# Fitting a nanobody to a tetratricopeptide repeat protein

A valine on one helix of the target, a tetratricopeptide repeat protein, offers a binder both a nonpolar side chain to cover and a backbone to hydrogen-bond with. We follow a nanobody (VHH) designed against this site. Every structure and binding effect described here is predicted, and none is measured.

Target sequence: MSEFEFTAPRAIFMPQRGYEDAYRTAYDLLVRRFPAEALSLIEPALAEDSDHRGLLTLRAWAYMLRAQLGRAEADLRALVERDPSDAWALHGLGRVLERQFRPAEALGYLRLAAVMSDDYDHQAAVYRVEQQLARES

Starting nanobody: QLQLVESGGGLVQAGGSMRLSCAASGTSTLLFVGWHRQAPGKQRELVAKIFGDDTSYDDSVKGRFTISRDNTKNTVYLQMNSLKVEDTAVYYCAAAPSVRVPEVYWGQGTQVTVSS

The two are predicted to dock like this:
Amino acid sequence: MSEFEFTAPRAIFMPQRGYEDAYRTAYDLLVRRFPAEALSLIEPALAEDSDHRGLLTLRAWAYMLRAQLGRAEADLRALVERDPSDAWALHGLGRVLERQFRPAEALGYLRLAAVMSDDYDHQAAVYRVEQQLARES
Amino acid sequence: QLQLVESGGGLVQAGGSMRLSCAASGTSTLLFVGWHRQAPGKQRELVAKIFGDDTSYDDSVKGRFTISRDNTKNTVYLQMNSLKVEDTAVYYCAAAPSVRVPEVYWGQGTQVTVSS
Repeated sequence: MSEFEFTAPRAIFMPQRGYEDAYRTAYDLLVRRFPAEALSLIEPALAEDSDHRGLLTLRAWAYMLRAQLGRAEADLRALVERDPSDAWALHGLGRVLERQFRPAEALGYLRLAAVMSDDYDHQAAVYRVEQQLARES
Repeated sequence: QLQLVESGGGLVQAGGSMRLSCAASGTSTLLFVGWHRQAPGKQRELVAKIFGDDTSYDDSVKGRFTISRDNTKNTVYLQMNSLKVEDTAVYYCAAAPSVRVPEVYWGQGTQVTVSS
């Protein structure tokens, strides 16, 4: 019973320093919905370069696919801290908070993502959570 | 409390130029500012955004529009050159001062009309 599948992030331009193959392979695995296999590539690379934004993005995506929502939230918050203009990460954080039954907190991040992008899926999430909060008030 | 005031809109001939301003009060620095526009009968669309020194533009305005920021005036500008009739819209600025307490603020909008 799949509610939503998280939209793949845009491929991030990566530094030329030894992680391109891990990134590409993990990205492909996540597109094909093999997040455990993706994590097995991502985590060793992040142990060597814990600030690699591309790999952090893929790990957050993997945790979202696996419904490891606490871990996804932590990675998404780290991504947003490092790049507050990252609309994908802002949207992902909002969606993870929504799935954790925290819609009031989710709405702020979903709205930020929607104003920073032309992605109709971002606006649809705002609408869904606004409707939920209106019904609960 | 953050307040946004747009100015600079009006009537302009196709091929002309216009500069919009978005002045912010209530905070010393804006994290994110985006210019959106809404043409009659269309959905609001993001045309330009700035975060720090990073700018981004919709393909329909690349090379013609330039977003810039003056932190000493807490103001963001949209320089619009080579204007086309298709650029006719109400232009809104949106801003977010922080992601720690994520709130989005909108201005009231300024009309830009491009005549042929």

Numbering is sequential along each chain and follows no antibody scheme. The valine is target Val115, part of a nonpolar patch with Leu112, Met116 and the loop residue Pro84. The binder surrounds it with Phe32 from CDR1 (the first binding loop), Val104 from CDR3, and the framework residues His36 and Trp106. Each step makes two substitutions in the parent, the best design so far.

## The rim of the site and the Val115 helix

Step 1 changes binder Gly52 to Leu in CDR2 and Val101 to Asp in CDR3. Neither original residue keeps steady contact with the target. Scoring places the variant's predicted binding below the parent's. No reliable pose emerges, so contacts cannot explain the loss, although replacing a flexible glycine may strain its loop.

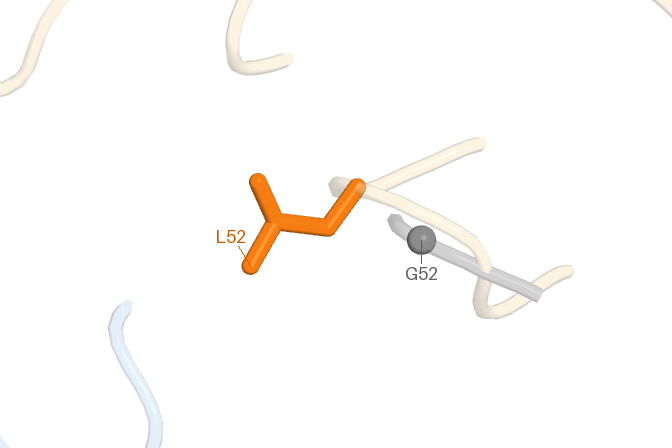
Gly52 to Leu, with no target residue near enough to draw; close-ups show old side chains in gray, new ones in orange and target residues in blue. The close-ups each come from a single predicted structure, whose polar contacts are dashed; only those that persist from model to model count as bonds in the text.

Step 2 changes binder Leu31 to Gln in CDR1 and Phe51 to Leu in CDR2. Leu31 grazes target Pro84, while Phe51 rests on Pro84 and Ser85. With both applied, binding is predicted to be enhanced, and the variant becomes the parent. Gln31 has no steady partner, and Leu51 only brushes target Ser85. Elsewhere, binder Val99 gains target Met116, and binder Glu45 no longer sits near the like-charged target Asp118. The benefit may come from these indirect adjustments.

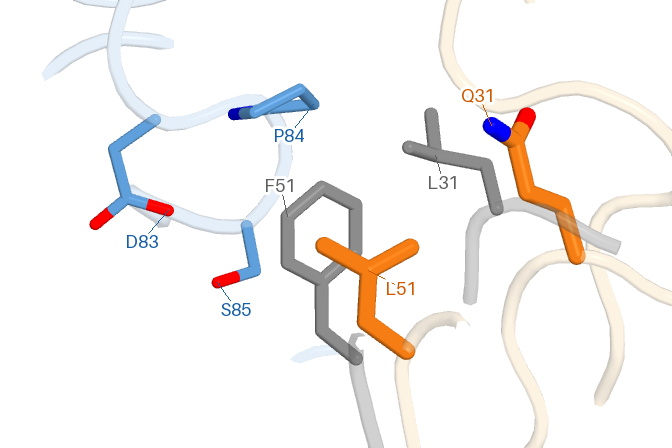
Phe51 to Leu and Leu31 to Gln beside target Asp83, Pro84 and Ser85.

Step 3 changes binder Phe32 to Val and Val104 to Leu. Phe32 covers target Val115 and Met116, and Val104 lies against target Arg111, Leu112 and Val115. The variant is expected to associate far less readily than the parent. Its pose is uncertain, but valine plausibly leaves a gap where the ring sits, while the longer leucine may crowd the helix.

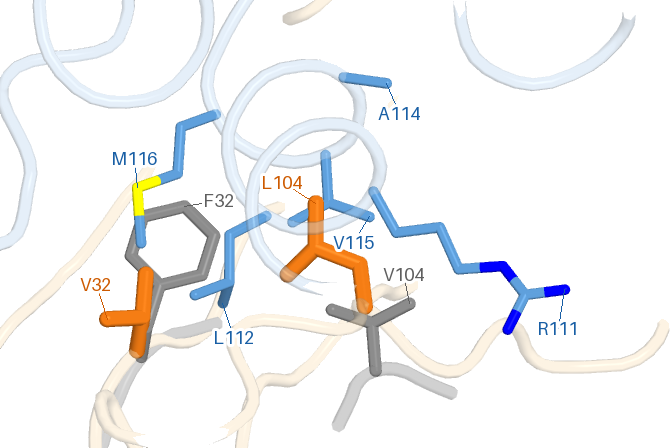
Val104 to Leu and Phe32 to Val, laid onto the parent's pose, with target Arg111, Leu112, Val115 and Met116.

Step 4 changes binder Gln31 to Met and, in CDR2, Asp53 to Gly. Neither old residue has a lasting target contact. Compared with the parent, the variant's modelled binding is judged better, and both substitutions carry forward. Met31 packs against target Pro84, Gly53 stays out of contact, and binder Leu51 takes over from Val99 on target Met116. A flexible nonpolar chain probably suits the proline ring better than an amide does, though Gly53 may share the credit.

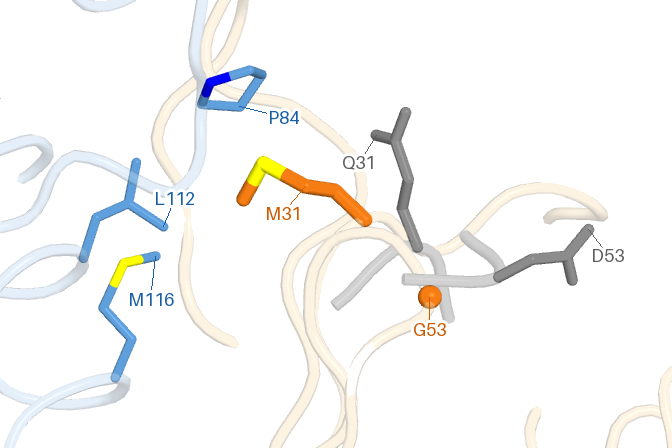
Gln31 to Met and Asp53 to Gly, with target Pro84, Leu112 and Met116.

Step 5 changes binder Phe32 and Val104, which both touch target Val115, to Leu. The computed verdict is a large loss, with no dependable pose. Both positions remain hydrophobic, which suggests that shape matters at one or both.

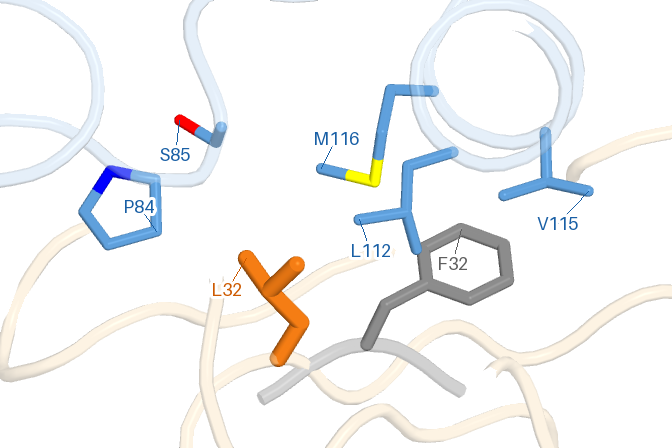
Phe32 to Leu among target Pro84, Leu112, Val115 and Met116.

## CDR3 and the acidic edges

Step 6 changes binder Met31 to Gln and, in CDR3, Arg100 to Asp. Met31 rests on target Pro84, and Arg100 just reaches target Glu81. Scoring puts predicted binding far below the parent's. The variant cannot be placed confidently. Gln31 appears in an earlier parent, so suspicion falls on an aspartate repelling Glu81, but the two effects are not separated.

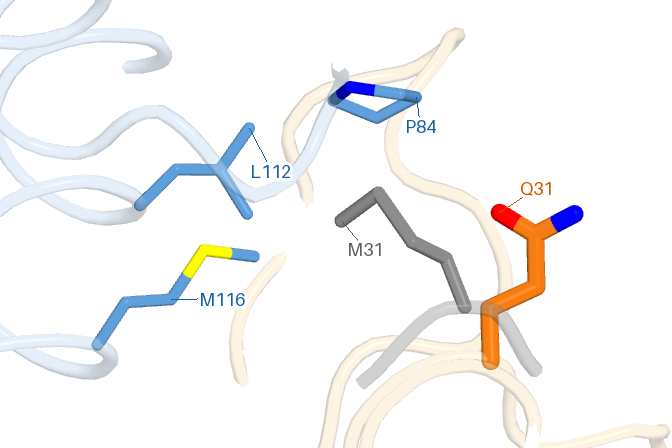
Met31 to Gln near target Pro84, Leu112 and Met116.

Step 7 changes binder Arg100 to Tyr and Pro102 to Trp, both in CDR3. Arg100 skims target Glu81, while Pro102 sits against target Gly108, Tyr109 and Leu112. With these applied, modelled binding is greatly reduced. Tyr100 finds no steady partner. Trp102 keeps Tyr109 and Leu112, loses Gly108, and reaches target Val80, Pro84 and Leu90. Touching more surface need not mean fitting better: the compact, rigid proline may hold the loop in a useful shape.

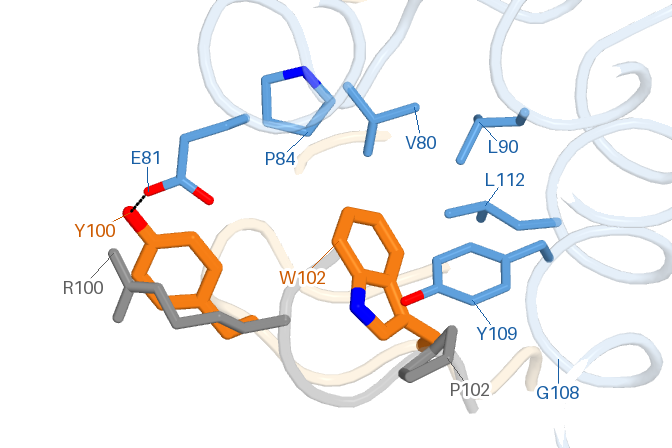
Pro102 to Trp and Arg100 to Tyr, with target Val80, Glu81, Pro84, Leu90, Gly108, Tyr109 and Leu112.

Step 8 changes binder Lys49 to Ile and Asp58 to Arg in CDR2. Lys49 hydrogen-bonds to the backbone of target Met116, and Asp58 lies near another acid, target Asp118. The variant is predicted to associate less readily than the parent. Arg58 forms a salt bridge with Asp118, but Ile49 only grazes target Val115 and Met116. The lost hydrogen bond perhaps outweighs the new charge pair.

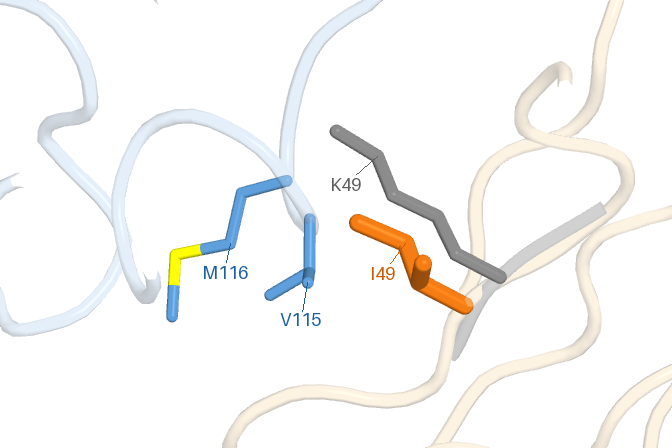
Lys49 to Ile beside target Val115 and Met116.

## The nonpolar patch from Pro84 to Met116

Step 9 changes binder Phe32 to Leu and, at the base of CDR3, Ala94 to Gly. Phe32 covers target Val115 and Met116, and Ala94 lightly touches Val115. The predicted verdict is a large loss. No trustworthy pose results, but shrinking both side chains could leave Val115 poorly covered.

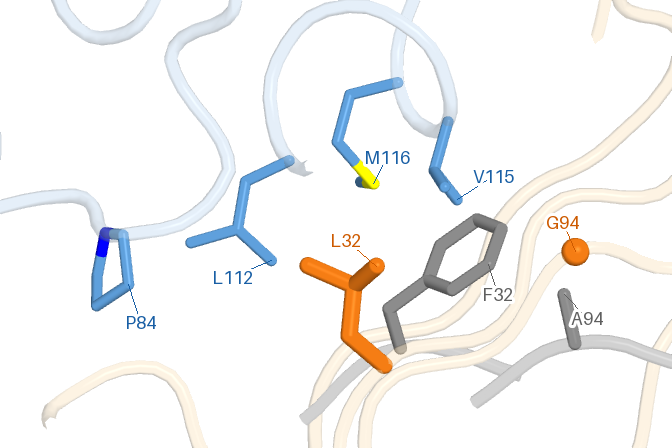
Phe32 to Leu and Ala94 to Gly, with target Pro84, Leu112, Val115 and Met116.

Step 10 changes binder Phe32 to Val, again over target Val115 and Met116, and Ser98 to Thr, where CDR3 brushes target Leu112. Scoring places expected binding far below the parent's, and the pose is unresolved. Threonine adds only a methyl group, so the missing ring seems the likelier cause.

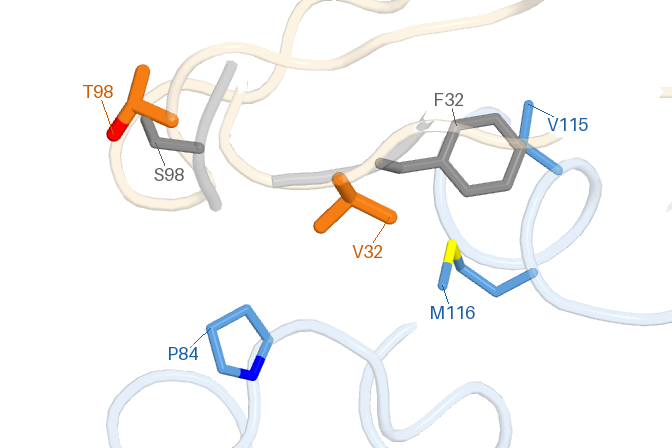
Phe32 to Val and Ser98 to Thr, with target Pro84, Val115 and Met116.

Step 11 changes binder Met31 to Phe and Leu51 to Val. Met31 contacts target Pro84, and Leu51 contacts target Ser85 and Met116. With both applied, predicted binding is roughly maintained, and the parent stays. Phe31 spreads over Pro84, Ser85 and Met116, and Val51 keeps the leucine's partners, but binder Pro102 loses target Leu112. Gains and losses may cancel.

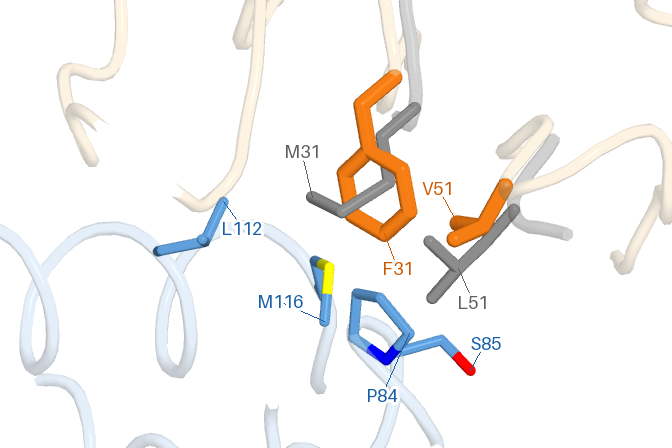
Met31 to Phe and Leu51 to Val against target Pro84, Ser85, Leu112 and Met116.

Step 12 changes binder Pro102 to Ser and Val104 to Leu. Together the old residues line the target helix from Gly108 to Val115. The computed verdict is a large loss, without a reliable pose. Serine may loosen the loop, and leucine may fit the helix poorly. Leu104 also features in steps 3 and 5, but never alone.

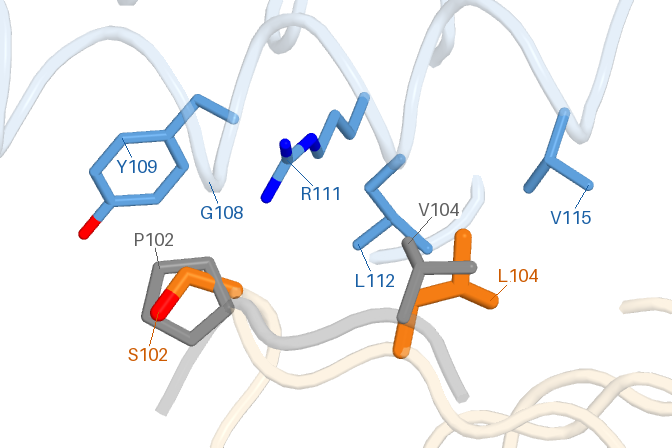
Pro102 to Ser and Val104 to Leu along target Gly108, Tyr109, Arg111, Leu112 and Val115.

Step 13 changes binder Phe32 to Tyr and, in CDR3, Val99 to Met. Phe32 lies on target Val115 and Met116, and Val99 on target Pro84 and Leu112. The variant is expected to associate far less readily than the parent. Both new residues keep those partners, and Tyr32 adds a hydrogen bond to the Val115 backbone. However, binder His36 loses its own bond to that backbone, and framework Leu46 loses its packing against target Met116 and Ser117. The hydroxyl may compete with His36 and shift the framework.

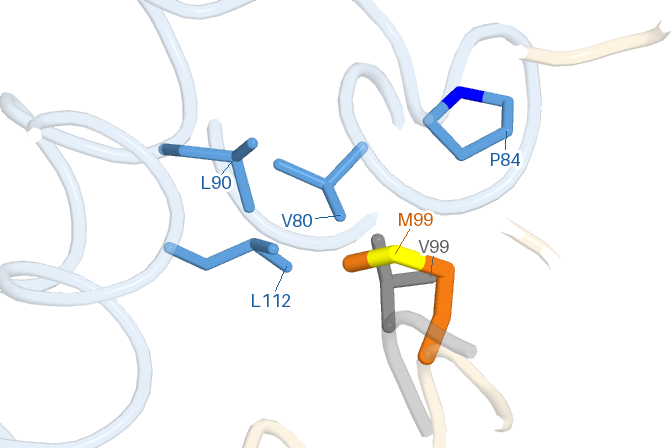
Val99 to Met near target Val80, Pro84, Leu90 and Leu112.

Step 14 changes binder Leu51 and Val104 to Ile. Leu51 meets target Ser85 and Met116, and Val104 meets target Arg111, Leu112 and Val115. Against the parent, modelled binding is judged far worse. All those contacts persist, Ile51 adds target Pro84, and binder Met31 gains Met116, while binder Leu46 loses target Ser117. These changes hardly explain so large a drop. Possibly position 104 has no room for an extra carbon, which would fit the leucine variants too.

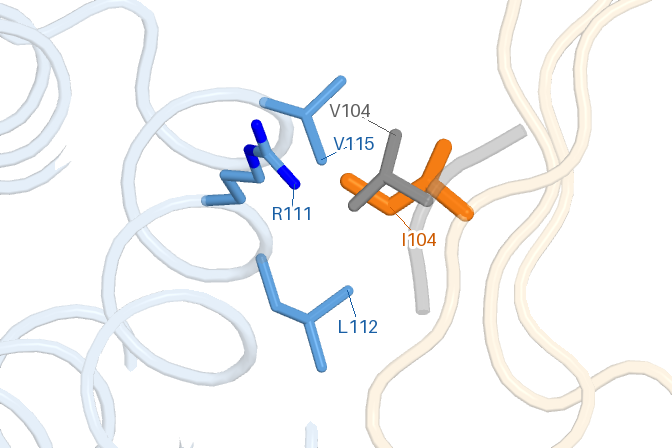
Val104 to Ile against target Arg111, Leu112 and Val115.

Step 15 changes binder Phe32 to Thr and Val99 to Gln. Between them, the old residues cover target Pro84, Leu112, Val115 and Met116. The predicted verdict is a large loss. No convincing pose appears; polar groups probably gain too little on this nonpolar surface to repay the cost of shedding water.

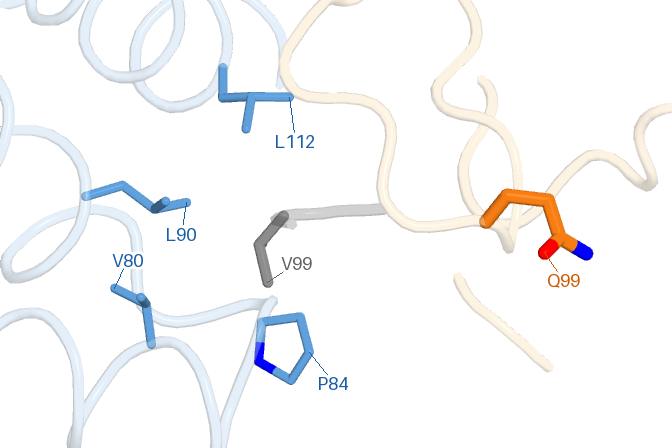
Val99 to Gln, laid onto the parent's pose, with target Val80, Pro84, Leu90 and Leu112.

Step 16 changes binder Leu51 to Val and, in CDR3, Glu103 to Val. Leu51 rests on target Ser85 and Met116, and Glu103 grazes target Leu112. Scoring places predicted binding above the parent's, so this variant becomes the parent. Val51 lies on target Pro84 and Ser85, and Val103 has no steady contact. Binder Met31 extends to Leu112 and Met116, while binder Pro102 loses Leu112. Val51 brings no net gain alongside Phe31 in step 11, so the benefit may come from its pairing with Met31 or from removing the glutamate's charge.

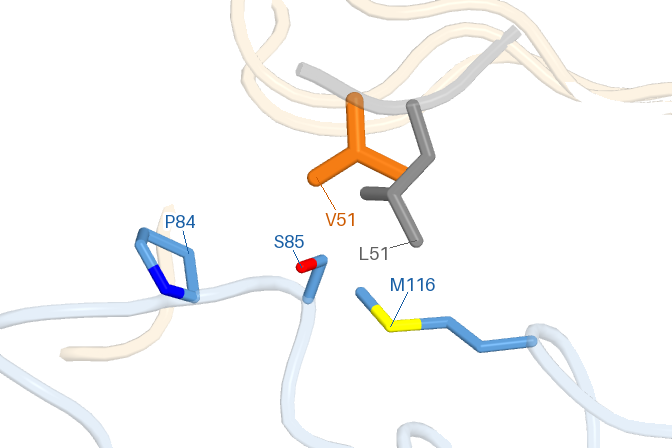
Leu51 to Val beside target Pro84, Ser85 and Met116.

Step 17 changes binder Ala94 to Phe and Ser98 to Leu. The old residues lightly touch target Val115 and Leu112, respectively. With both applied, binding is predicted to be greatly reduced. Leu98 makes no steady contact, and Phe94 packs against Val115. Binder Phe32 leaves Val115 and picks up target Pro84 and Leu112, while binder Met31 loses Leu112 and Met116. The new ring appears to push Phe32 out of place.

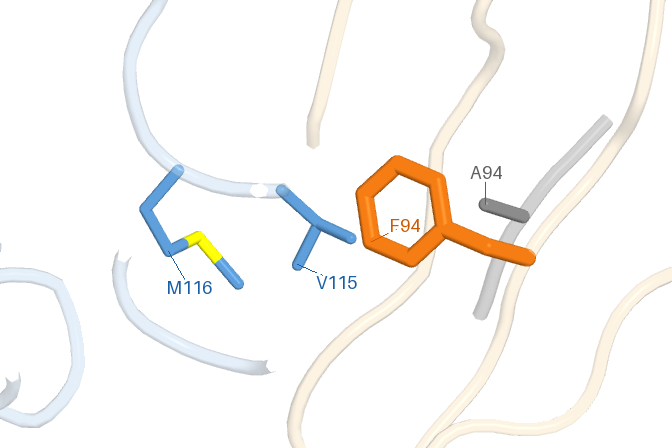
Ala94 to Phe beside target Val115 and Met116.

Step 18 changes binder Phe32 to Leu and Val99 to Ala. In this parent, Phe32 covers target Val115 and Met116, and Val99 rests on target Pro84. The variant is expected to associate far less readily. Ala99 keeps Pro84, but Leu32 sits on target Pro84, Leu112 and Met116, all of which binder Met31 loses. Leucine seems to abandon Val115 and displace its neighbour, and new contacts from binder Lys49 and Ala94 apparently do not compensate.

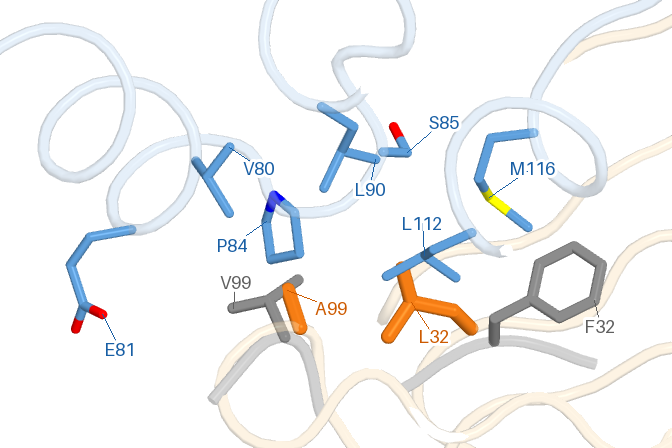
Val99 to Ala and Phe32 to Leu, with target Val80, Pro84, Ser85, Leu112 and Met116.

## The whole interface

The best design overall comes from step 16 and is predicted to bind far better than the start, with a confidently modelled interface. Relative to the start, it carries Leu31 to Met, Phe51 to Val, Asp53 to Gly and Glu103 to Val.

Final nanobody: QLQLVESGGGLVQAGGSMRLSCAASGTSTLMFVGWHRQAPGKQRELVAKIVGGDTSYDDSVKGRFTISRDNTKNTVYLQMNSLKVEDTAVYYCAAAPSVRVPVVYWGQGTQVTVSS

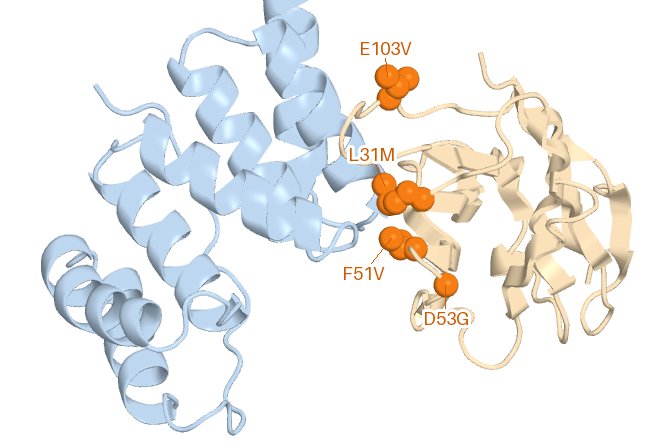
The final complex, with the target in pale blue, the binder in pale orange and side chains that differ from the start as orange spheres.

The predictions favor a closely fitted nonpolar cover over target Val115 and its neighbours, built from binder Phe32, Val104 and Trp106. They also favor compact Val99 on target Pro84 and Pro102 on target Gly108 and Tyr109. Around this core, the best design keeps hydrogen bonds from binder His36 and Lys49 to the target backbone at Val115 and Met116, and a backbone hydrogen bond between binder Leu46 and target Asp118.

There is more freedom beside target Pro84 and Ser85, where the predictions favor flexible, nonpolar methionine at binder position 31 with a small aliphatic residue at 51. Removing the binder's peripheral acids at 53 and 103 also accompanies predicted gains.

Because substitutions come in pairs, individual effects remain inferences. With that caution, the predictions argue against replacing binder Phe32, even with tyrosine, and against enlarging Val104, putting bulk at 94, or giving up Pro102 or the Lys49 hydrogen bond. They favor added contacts only where the packing around target Val115 stays intact.